Scientist: The target is the biofilm development protein YmgB/AriR from Serratia, possibly just one domain of it. The site is mostly helical, and the binder is an antibody Fv.

Target sequence: MVDYSLYGMPQDNAQIYRDKLMVIFGESVLHLISSQRTVNKDNIMKYLVREIERQPEDIQKYYRVALETVGVHAR

Starting Fv: VH: QITLKESGPTLVKPTQTLTLTCTVSGFSLTDQSVNWIRQPPGKALEWLGVIYPYDIKDYNAAFMSRLTITKDNSKNQVVLTMNNMDPVDTATYYCARILPYAGGAAFEYWGQGTLVTVSS VL: DIQMTQSPSSLSASVGDRVTITCKASQDIENFLAWYQQKPGKAPKLLIYDATNRHTGVPDRFSGSGYGTDFTFTISSLQPEDIATYFCQQSFFGTVTFGQGTKLEIK

Computed backbone of the complex, before any changes:
Amino acid sequence: MVDYSLYGMPQDNAQIYRDKLMVIFGESVLHLISSQRTVNKDNIMKYLVREIERQPEDIQKYYRVALETVGVHAR
Amino acid sequence: QITLKESGPTLVKPTQTLTLTCTVSGFSLTDQSVNWIRQPPGKALEWLGVIYPYDIKDYNAAFMSRLTITKDNSKNQVVLTMNNMDPVDTATYYCARILPYAGGAAFEYWGQGTLVTVSS
Amino acid sequence: DIQMTQSPSSLSASVGDRVTITCKASQDIENFLAWYQQKPGKAPKLLIYDATNRHTGVPDRFSGSGYGTDFTFTISSLQPEDIATYFCQQSFFGTVTFGQGTKLEIK
Repeated sequence: MVDYSLYGMPQDNAQIYRDKLMVIFGESVLHLISSQRTVNKDNIMKYLVREIERQPEDIQKYYRVALETVGVHAR
Repeated sequence: QITLKESGPTLVKPTQTLTLTCTVSGFSLTDQSVNWIRQPPGKALEWLGVIYPYDIKDYNAAFMSRLTITKDNSKNQVVLTMNNMDPVDTATYYCARILPYAGGAAFEYWGQGTLVTVSS
Repeated sequence: DIQMTQSPSSLSASVGDRVTITCKASQDIENFLAWYQQKPGKAPKLLIYDATNRHTGVPDRFSGSGYGTDFTFTISSLQPEDIATYFCQQSFFGTVTFGQGTKLEIK
């Protein structure tokens, strides 16, 4: 389970962020597959940083958490 | 007012390294990506690469072996370095910024471009 | 890589004419397509993004349509200032490819 306090977020929001991250990571994998790109840390991070630029400001925070989760914790 | 401006040498000899600097204004490199795009005379545009916030980079596979993009957020500068230049690399080089809310990368702001000639 | 094939490569039309330019992608790119106008010696100008959306300040006579692989750019009533090269650009995740352009001239 991801510890969202590492990202400066209250633990009582954990389920909301978990649900958003599951959708965001699912989107990233499906996008990589459809674009015929390798599903790996580097390509997921590239997808996420691009999504941060195009998402509305109130949605960007979930993509930033996703980006940091992969950057810090994934191998 | 958002602006981008390319600067650097206009003449490079074959095998030399090209270094171009894009100076930006009106936005922060900590928040927005910058792309490099070139256009050989009379030919289609070619995307070279992008540098995102957090120094995440992506390059066109055709150029990635000799291309490096770096930046200095405090100086508002993005730097393109391309090794082993060849006469076929003669082109106008642009830096550009995407329209943030578009689904795809659509280049809203462009620098004026700088012509780089690779010749003996 | 995703190839963008644009047609026609050049075209000549009269003021007031309806002009249509097409781009075909070598694979499904959804709606990740943009259209640009470029005049000699100038940087490209964004006209249409996400296949159908006019960029701010672009006149209503410019429009785009399509989804997947087949895309169309239309000028409903050609004006003298519309003389330029027009090209499409795809940005399906992780790649950016430009069409070769259509040179538009006035008869």

Colleague: All structures and binding effects here are computed predictions, with no experimental measurements behind them. Numbering is sequential along each chain; H: and L: mark the binder's heavy and light chains, and target residues have no prefix.

Scientist: H:Tyr52, in CDR-H2, rests against the target's Val49, Arg50 and Glu53. What does H:Y52F do?

Colleague: It is predicted to impair binding relative to the start. No reliable pose emerges, so a role for the hydroxyl beside those charged residues is only an inference.

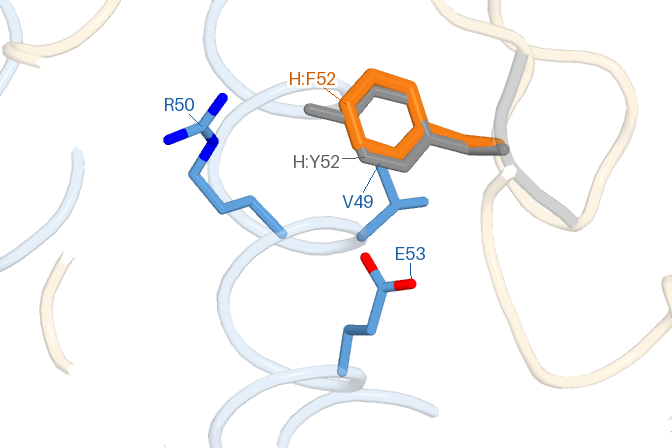
H:Y52F beside Val49, Arg50 and Glu53, with the old side chain gray, the new one orange and target residues blue. In every panel, a dashed line is a polar contact in that particular model; the description keeps to bonds found in a majority of the models.

Scientist: In CDR-H3, H:Gly103 only grazes Arg54. How about H:G103F?

Colleague: Predicted affinity falls, and the binding geometry is uncertain. Perhaps the loop, in this sequence, accommodates a phenyl ring poorly.

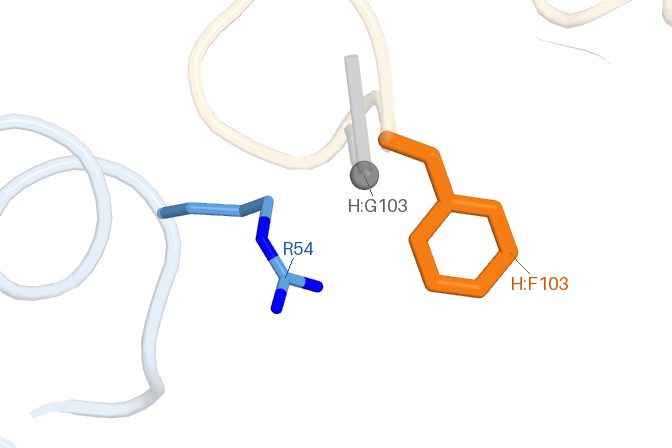
H:G103F with the target's Arg54.

Scientist: Suppose H:G103W comes with H:S33H, where the CDR-H1 serine hydrogen-bonds to Glu53 through backbone and side chain?

Colleague: That variant is expected to be a much weaker binder, with no dependable placement. Histidine might disrupt those bonds, or tryptophan might crowd the loop; the effects can't be separated.

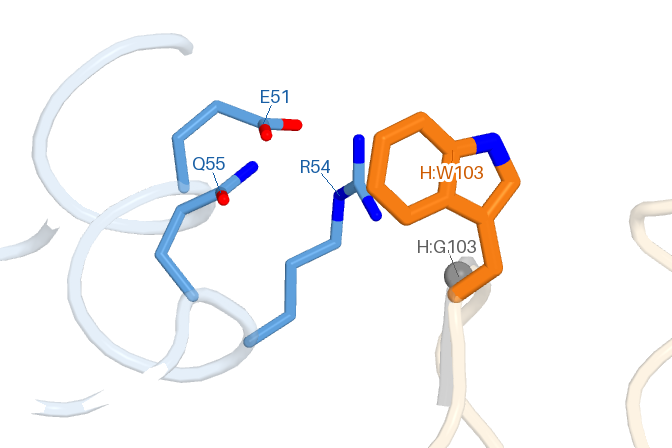
H:G103W laid onto the earlier design's pose, near Glu51, Arg54 and Gln55.

Scientist: L:Thr95, in CDR-L3, brushes Arg37. What follows from L:T95S?

Colleague: Predicted affinity stays about level, so threonine remains. Serine makes no lasting target contact, suggesting that the lost methyl group contributes little.

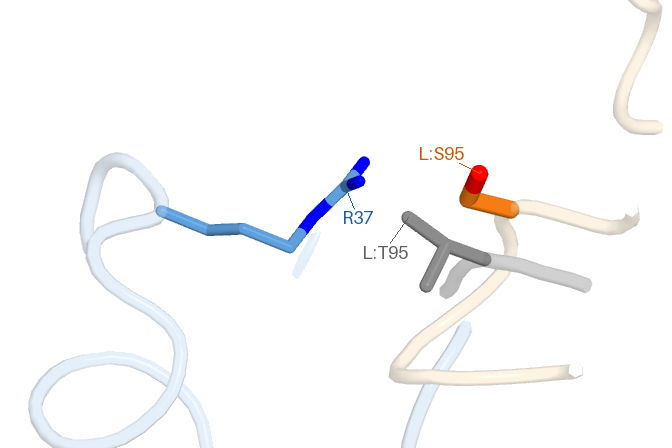
L:T95S with the target's Arg37.

Scientist: What about H:Y54D with L:S91Y? H:Tyr54, in CDR-H2, leans on Leu67, while L:Ser91, in CDR-L3, has no consistent partner.

Colleague: Predicted affinity falls sharply, and the pose is unresolved. Aspartate probably replaces a ring poorly against a hydrophobic leucine, though the added light-chain bulk could also matter.

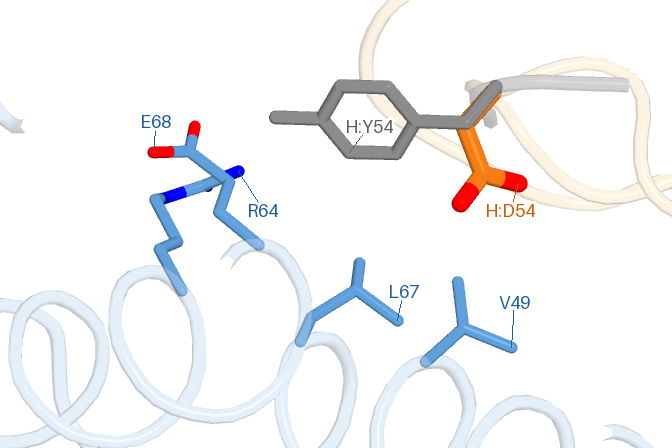
H:Y54D laid onto the earlier design's pose, near Val49, Arg64, Leu67 and Glu68.

Scientist: H:Asp58, also in CDR-H2, lies against Lys46 and forms a salt bridge with it. And H:D58N?

Colleague: This swap is predicted to impair binding severely. There is no trustworthy pose, but asparagine keeps roughly the same shape without the charge, which points to the salt bridge as important.

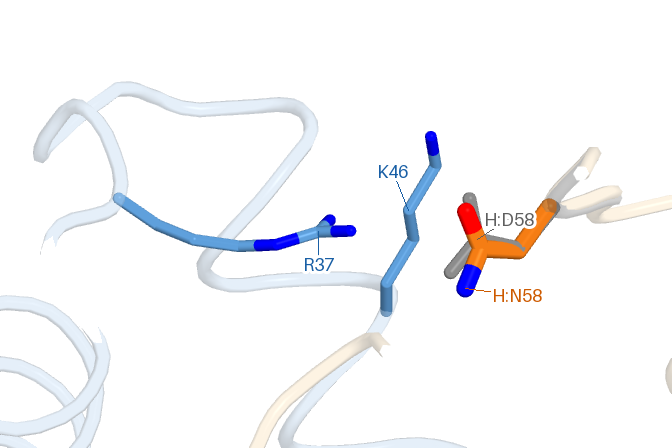
H:D58N laid onto the earlier design's pose, near Arg37 and Lys46.

Scientist: H:Ile98, in CDR-H3, sits against Glu53. How does H:I98F fare?

Colleague: Predicted binding is essentially unchanged, and isoleucine stays. The phenylalanine meets Arg50 instead, while L:Phe92 gains contact with His31 and L:Phe93 loses Ser35. Gains and losses may cancel.

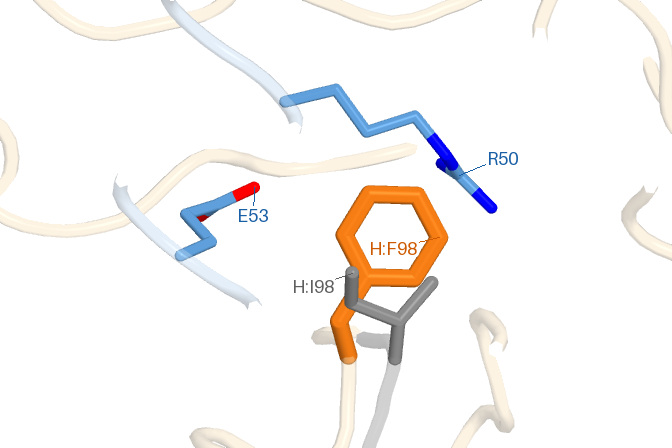
H:I98F with the target's Arg50 and Glu53.

Scientist: Take H:Q32R with H:A105S. The CDR-H1 glutamine skims Glu53, and the CDR-H3 alanine has no regular target contact.

Colleague: The pair is predicted to improve binding and becomes the running best. H:Arg32 still only skims Glu53, and H:Ser105 just reaches Arg50. Nearby, however, H:Tyr101 gains a backbone-to-backbone hydrogen bond with Glu53 and contact with Gln55, and the H:Ala102 backbone bonds to Arg54. The benefit may come indirectly from how CDR-H3 sits, and neither swap can take sole credit.

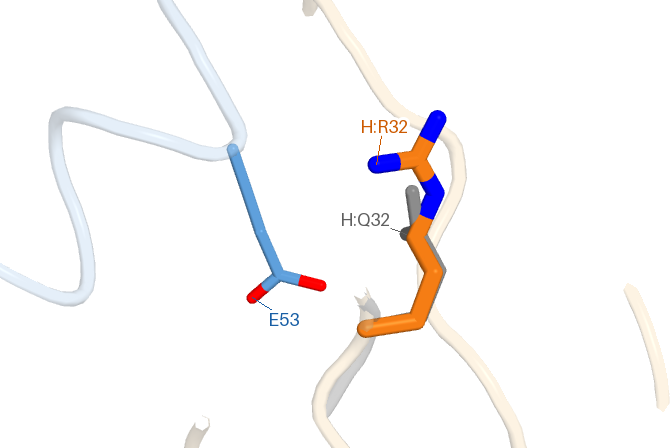
H:Q32R with the target's Glu53.

Scientist: On that background, what does H:Y54K do in place of the ring against Leu67?

Colleague: It is expected to be a far weaker binder, without a convincing pose. Lysine lacks the broad aromatic face, and the nearby Arg64 may repel it.

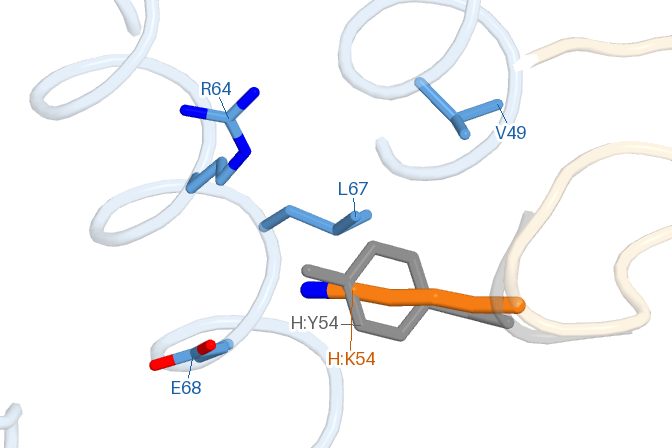
H:Y54K laid onto the earlier design's pose, near Val49, Arg64, Leu67 and Glu68.

Scientist: And H:Y54R at that Leu67 contact, together with L:F93M? L:Phe93, in CDR-L3, touches His31, Leu32, Ser35, Arg37 and Tyr47.

Colleague: Predicted affinity falls steeply, and new contacts can't be assigned. This fits a preference for tyrosine over charged residues beside Leu67, although methionine's share is unknown.

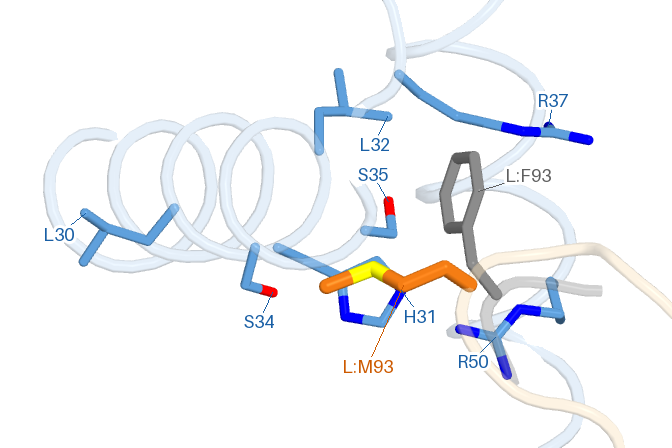
L:F93M laid onto the earlier design's pose, with target residues including His31, Leu32, Ser35 and Arg37.

Scientist: In the running best, the H:Gly103 backbone can hydrogen-bond to Arg54. What happens with H:G103E?

Colleague: Expected affinity hardly moves, so the swap isn't kept. Despite their opposite charges, glutamate scarcely meets Arg54, and H:Tyr101 loses its Glu53 bond and Gln55 contact. General electrostatic attraction might offset those losses.

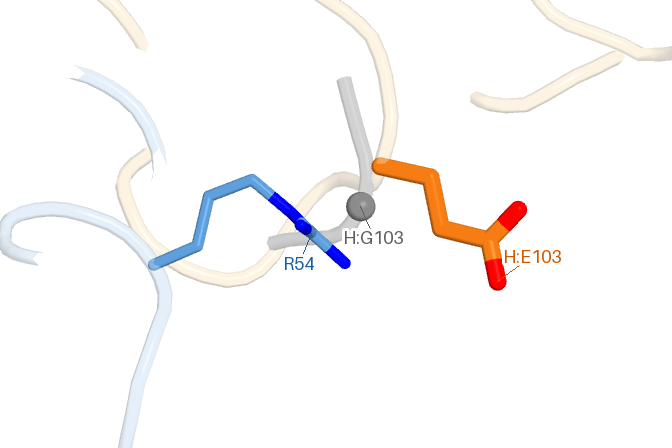
H:G103E with the target's Arg54.

Scientist: What about L:F93S alone, replacing the ring that spans His31, Leu32, Ser35, Arg37 and Tyr47?

Colleague: Predicted affinity rises, making this the running best. The ring's packing disappears, but the L:Ser93 backbone hydrogen-bonds to Arg37, and the L:Phe92 backbone gains a bond to His31. A small side chain plausibly lets the main chain settle against these polar groups.

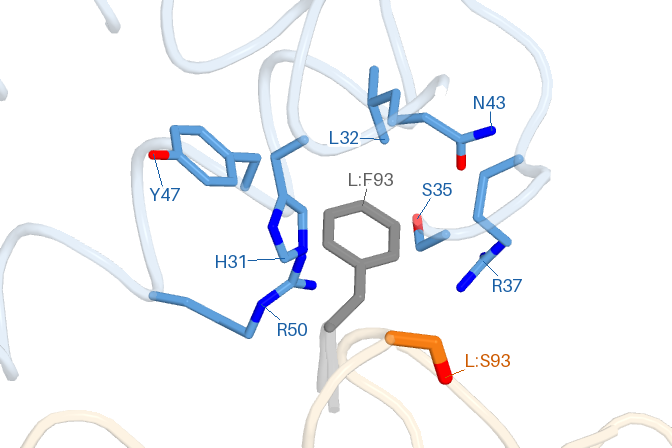
L:F93S with target residues including His31, Ser35, Arg37 and Tyr47.

Scientist: Consider H:K57Q with H:D58Q. In CDR-H2, H:Lys57 lightly touches Lys46, the salt-bridge partner of H:Asp58.

Colleague: Together they are predicted to impair binding greatly, leaving no reliable pose. Given the asparagine result, losing the negative charge is the likeliest cause, though H:K57Q may contribute.

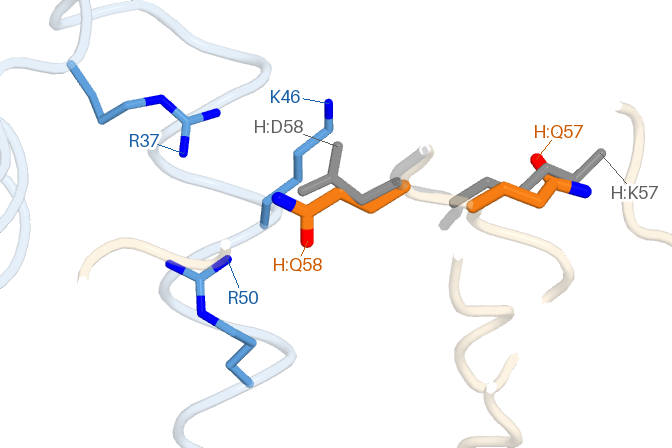
H:D58Q and H:K57Q laid onto the earlier design's pose, near Arg37, Lys46 and Arg50.

Scientist: H:Tyr52 now lies across Val49 and Arg50. How does H:Y52R compare?

Colleague: A much weaker binder is expected. Its placement is uncertain, but arginine would presumably give up ring packing and bring positive charge close to Arg50.

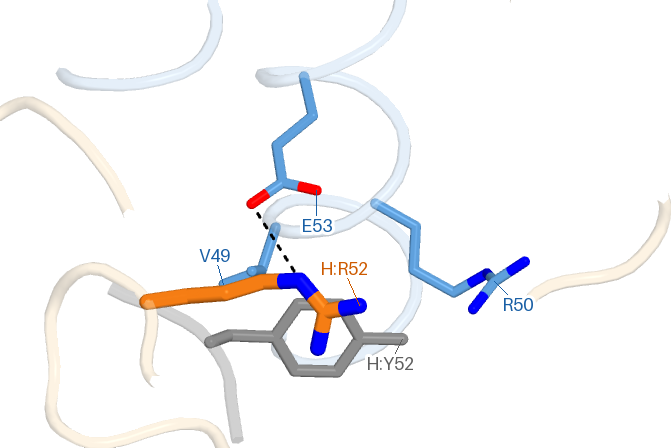
H:Y52R with the target's Val49, Arg50 and Glu53.

Scientist: H:Gly103 is only in glancing contact with Arg54 at this point. What does H:G103Y give?

Colleague: It is expected to be a stronger binder and becomes the running best. Tyrosine rests against Arg54, H:Ile98 meets Arg50, and the backbones of H:Pro100 and H:Ala102 hydrogen-bond to Arg50, although H:Tyr101 loses its Glu53 bond. The ring may steady the loop around these arginines. Phenylalanine here was predicted to impair binding, but in the starting sequence, so either the hydroxyl or the intervening swaps could explain the difference.

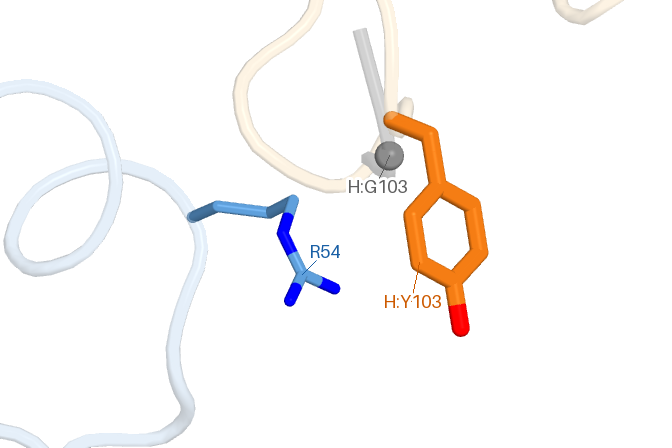
H:G103Y with the target's Arg54.

Scientist: Next door is H:Ala102, with that backbone bond to Arg50. What about H:A102E?

Colleague: Predicted affinity falls, so alanine stays. The glutamate's backbone bonds to Arg54 instead, and Arg50 also loses its contact with H:Ile98 and its bonds to H:Pro100 and H:Gly104. L:Gln27 gains a hydrogen bond to the Ser34 backbone, apparently too little to compensate.

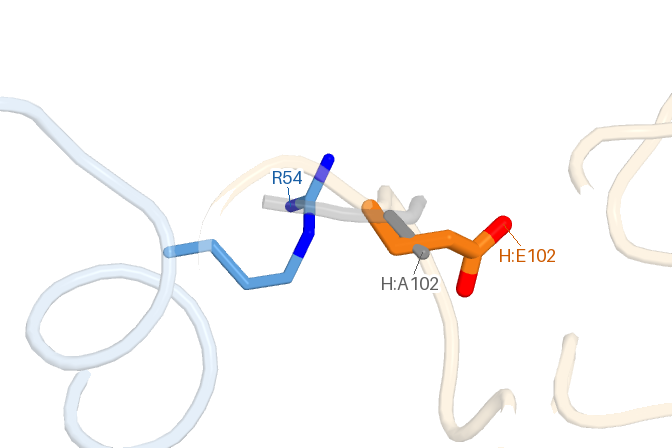
H:A102E with the target's Arg54.

Scientist: Which design is best overall?

Colleague: The one carrying H:Q32R, H:A105S, L:F93S and H:G103Y. It is expected to be a much stronger binder than the start, with moderate confidence in its modelled interface.

Its sequence: VH: QITLKESGPTLVKPTQTLTLTCTVSGFSLTDRSVNWIRQPPGKALEWLGVIYPYDIKDYNAAFMSRLTITKDNSKNQVVLTMNNMDPVDTATYYCARILPYAYGSAFEYWGQGTLVTVSS VL: DIQMTQSPSSLSASVGDRVTITCKASQDIENFLAWYQQKPGKAPKLLIYDATNRHTGVPDRFSGSGYGTDFTFTISSLQPEDIATYFCQQSFSGTVTFGQGTKLEIK

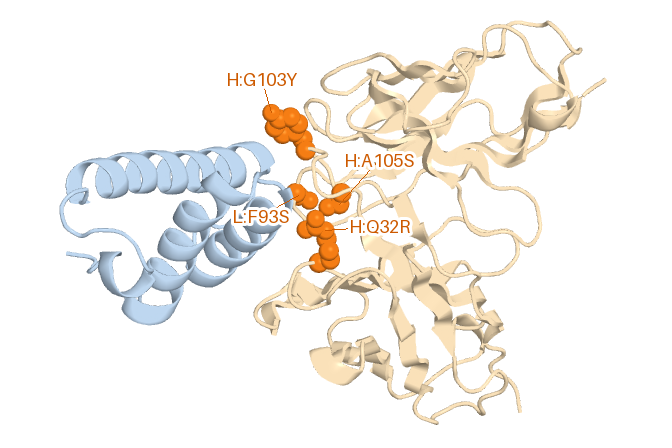
The whole final complex, with the target pale blue, the binder pale orange and side chains that differ from the start as orange spheres.

Scientist: So what does this target want from a binder?

Colleague: The predictions favor a CDR-H2 with H:Asp58 pairing with Lys46, H:Tyr52 over Val49 and Arg50, and H:Tyr54 against Leu67 while hydrogen-bonding to Arg64. H:Ile56 adds packing, and H:Ser33 bonds to Glu53. In CDR-H3, they favor H:Tyr103 against Arg54 and backbone hydrogen bonds around Arg50, with H:Arg32 and H:Ser105 retained as a pair. On the light chain, they favor aromatic L:Phe32 and L:Phe92 against His31, and a small L:Ser93 beside Arg37.

They argue against neutralizing H:Asp58, putting charged residues in place of either CDR-H2 tyrosine, or removing the H:Tyr52 hydroxyl. And although the site is rich in arginine, glutamate in place of H:Ala102 or H:Gly103 brings no predicted gain: there, the predictions favor backbone bonds and a well-placed tyrosine.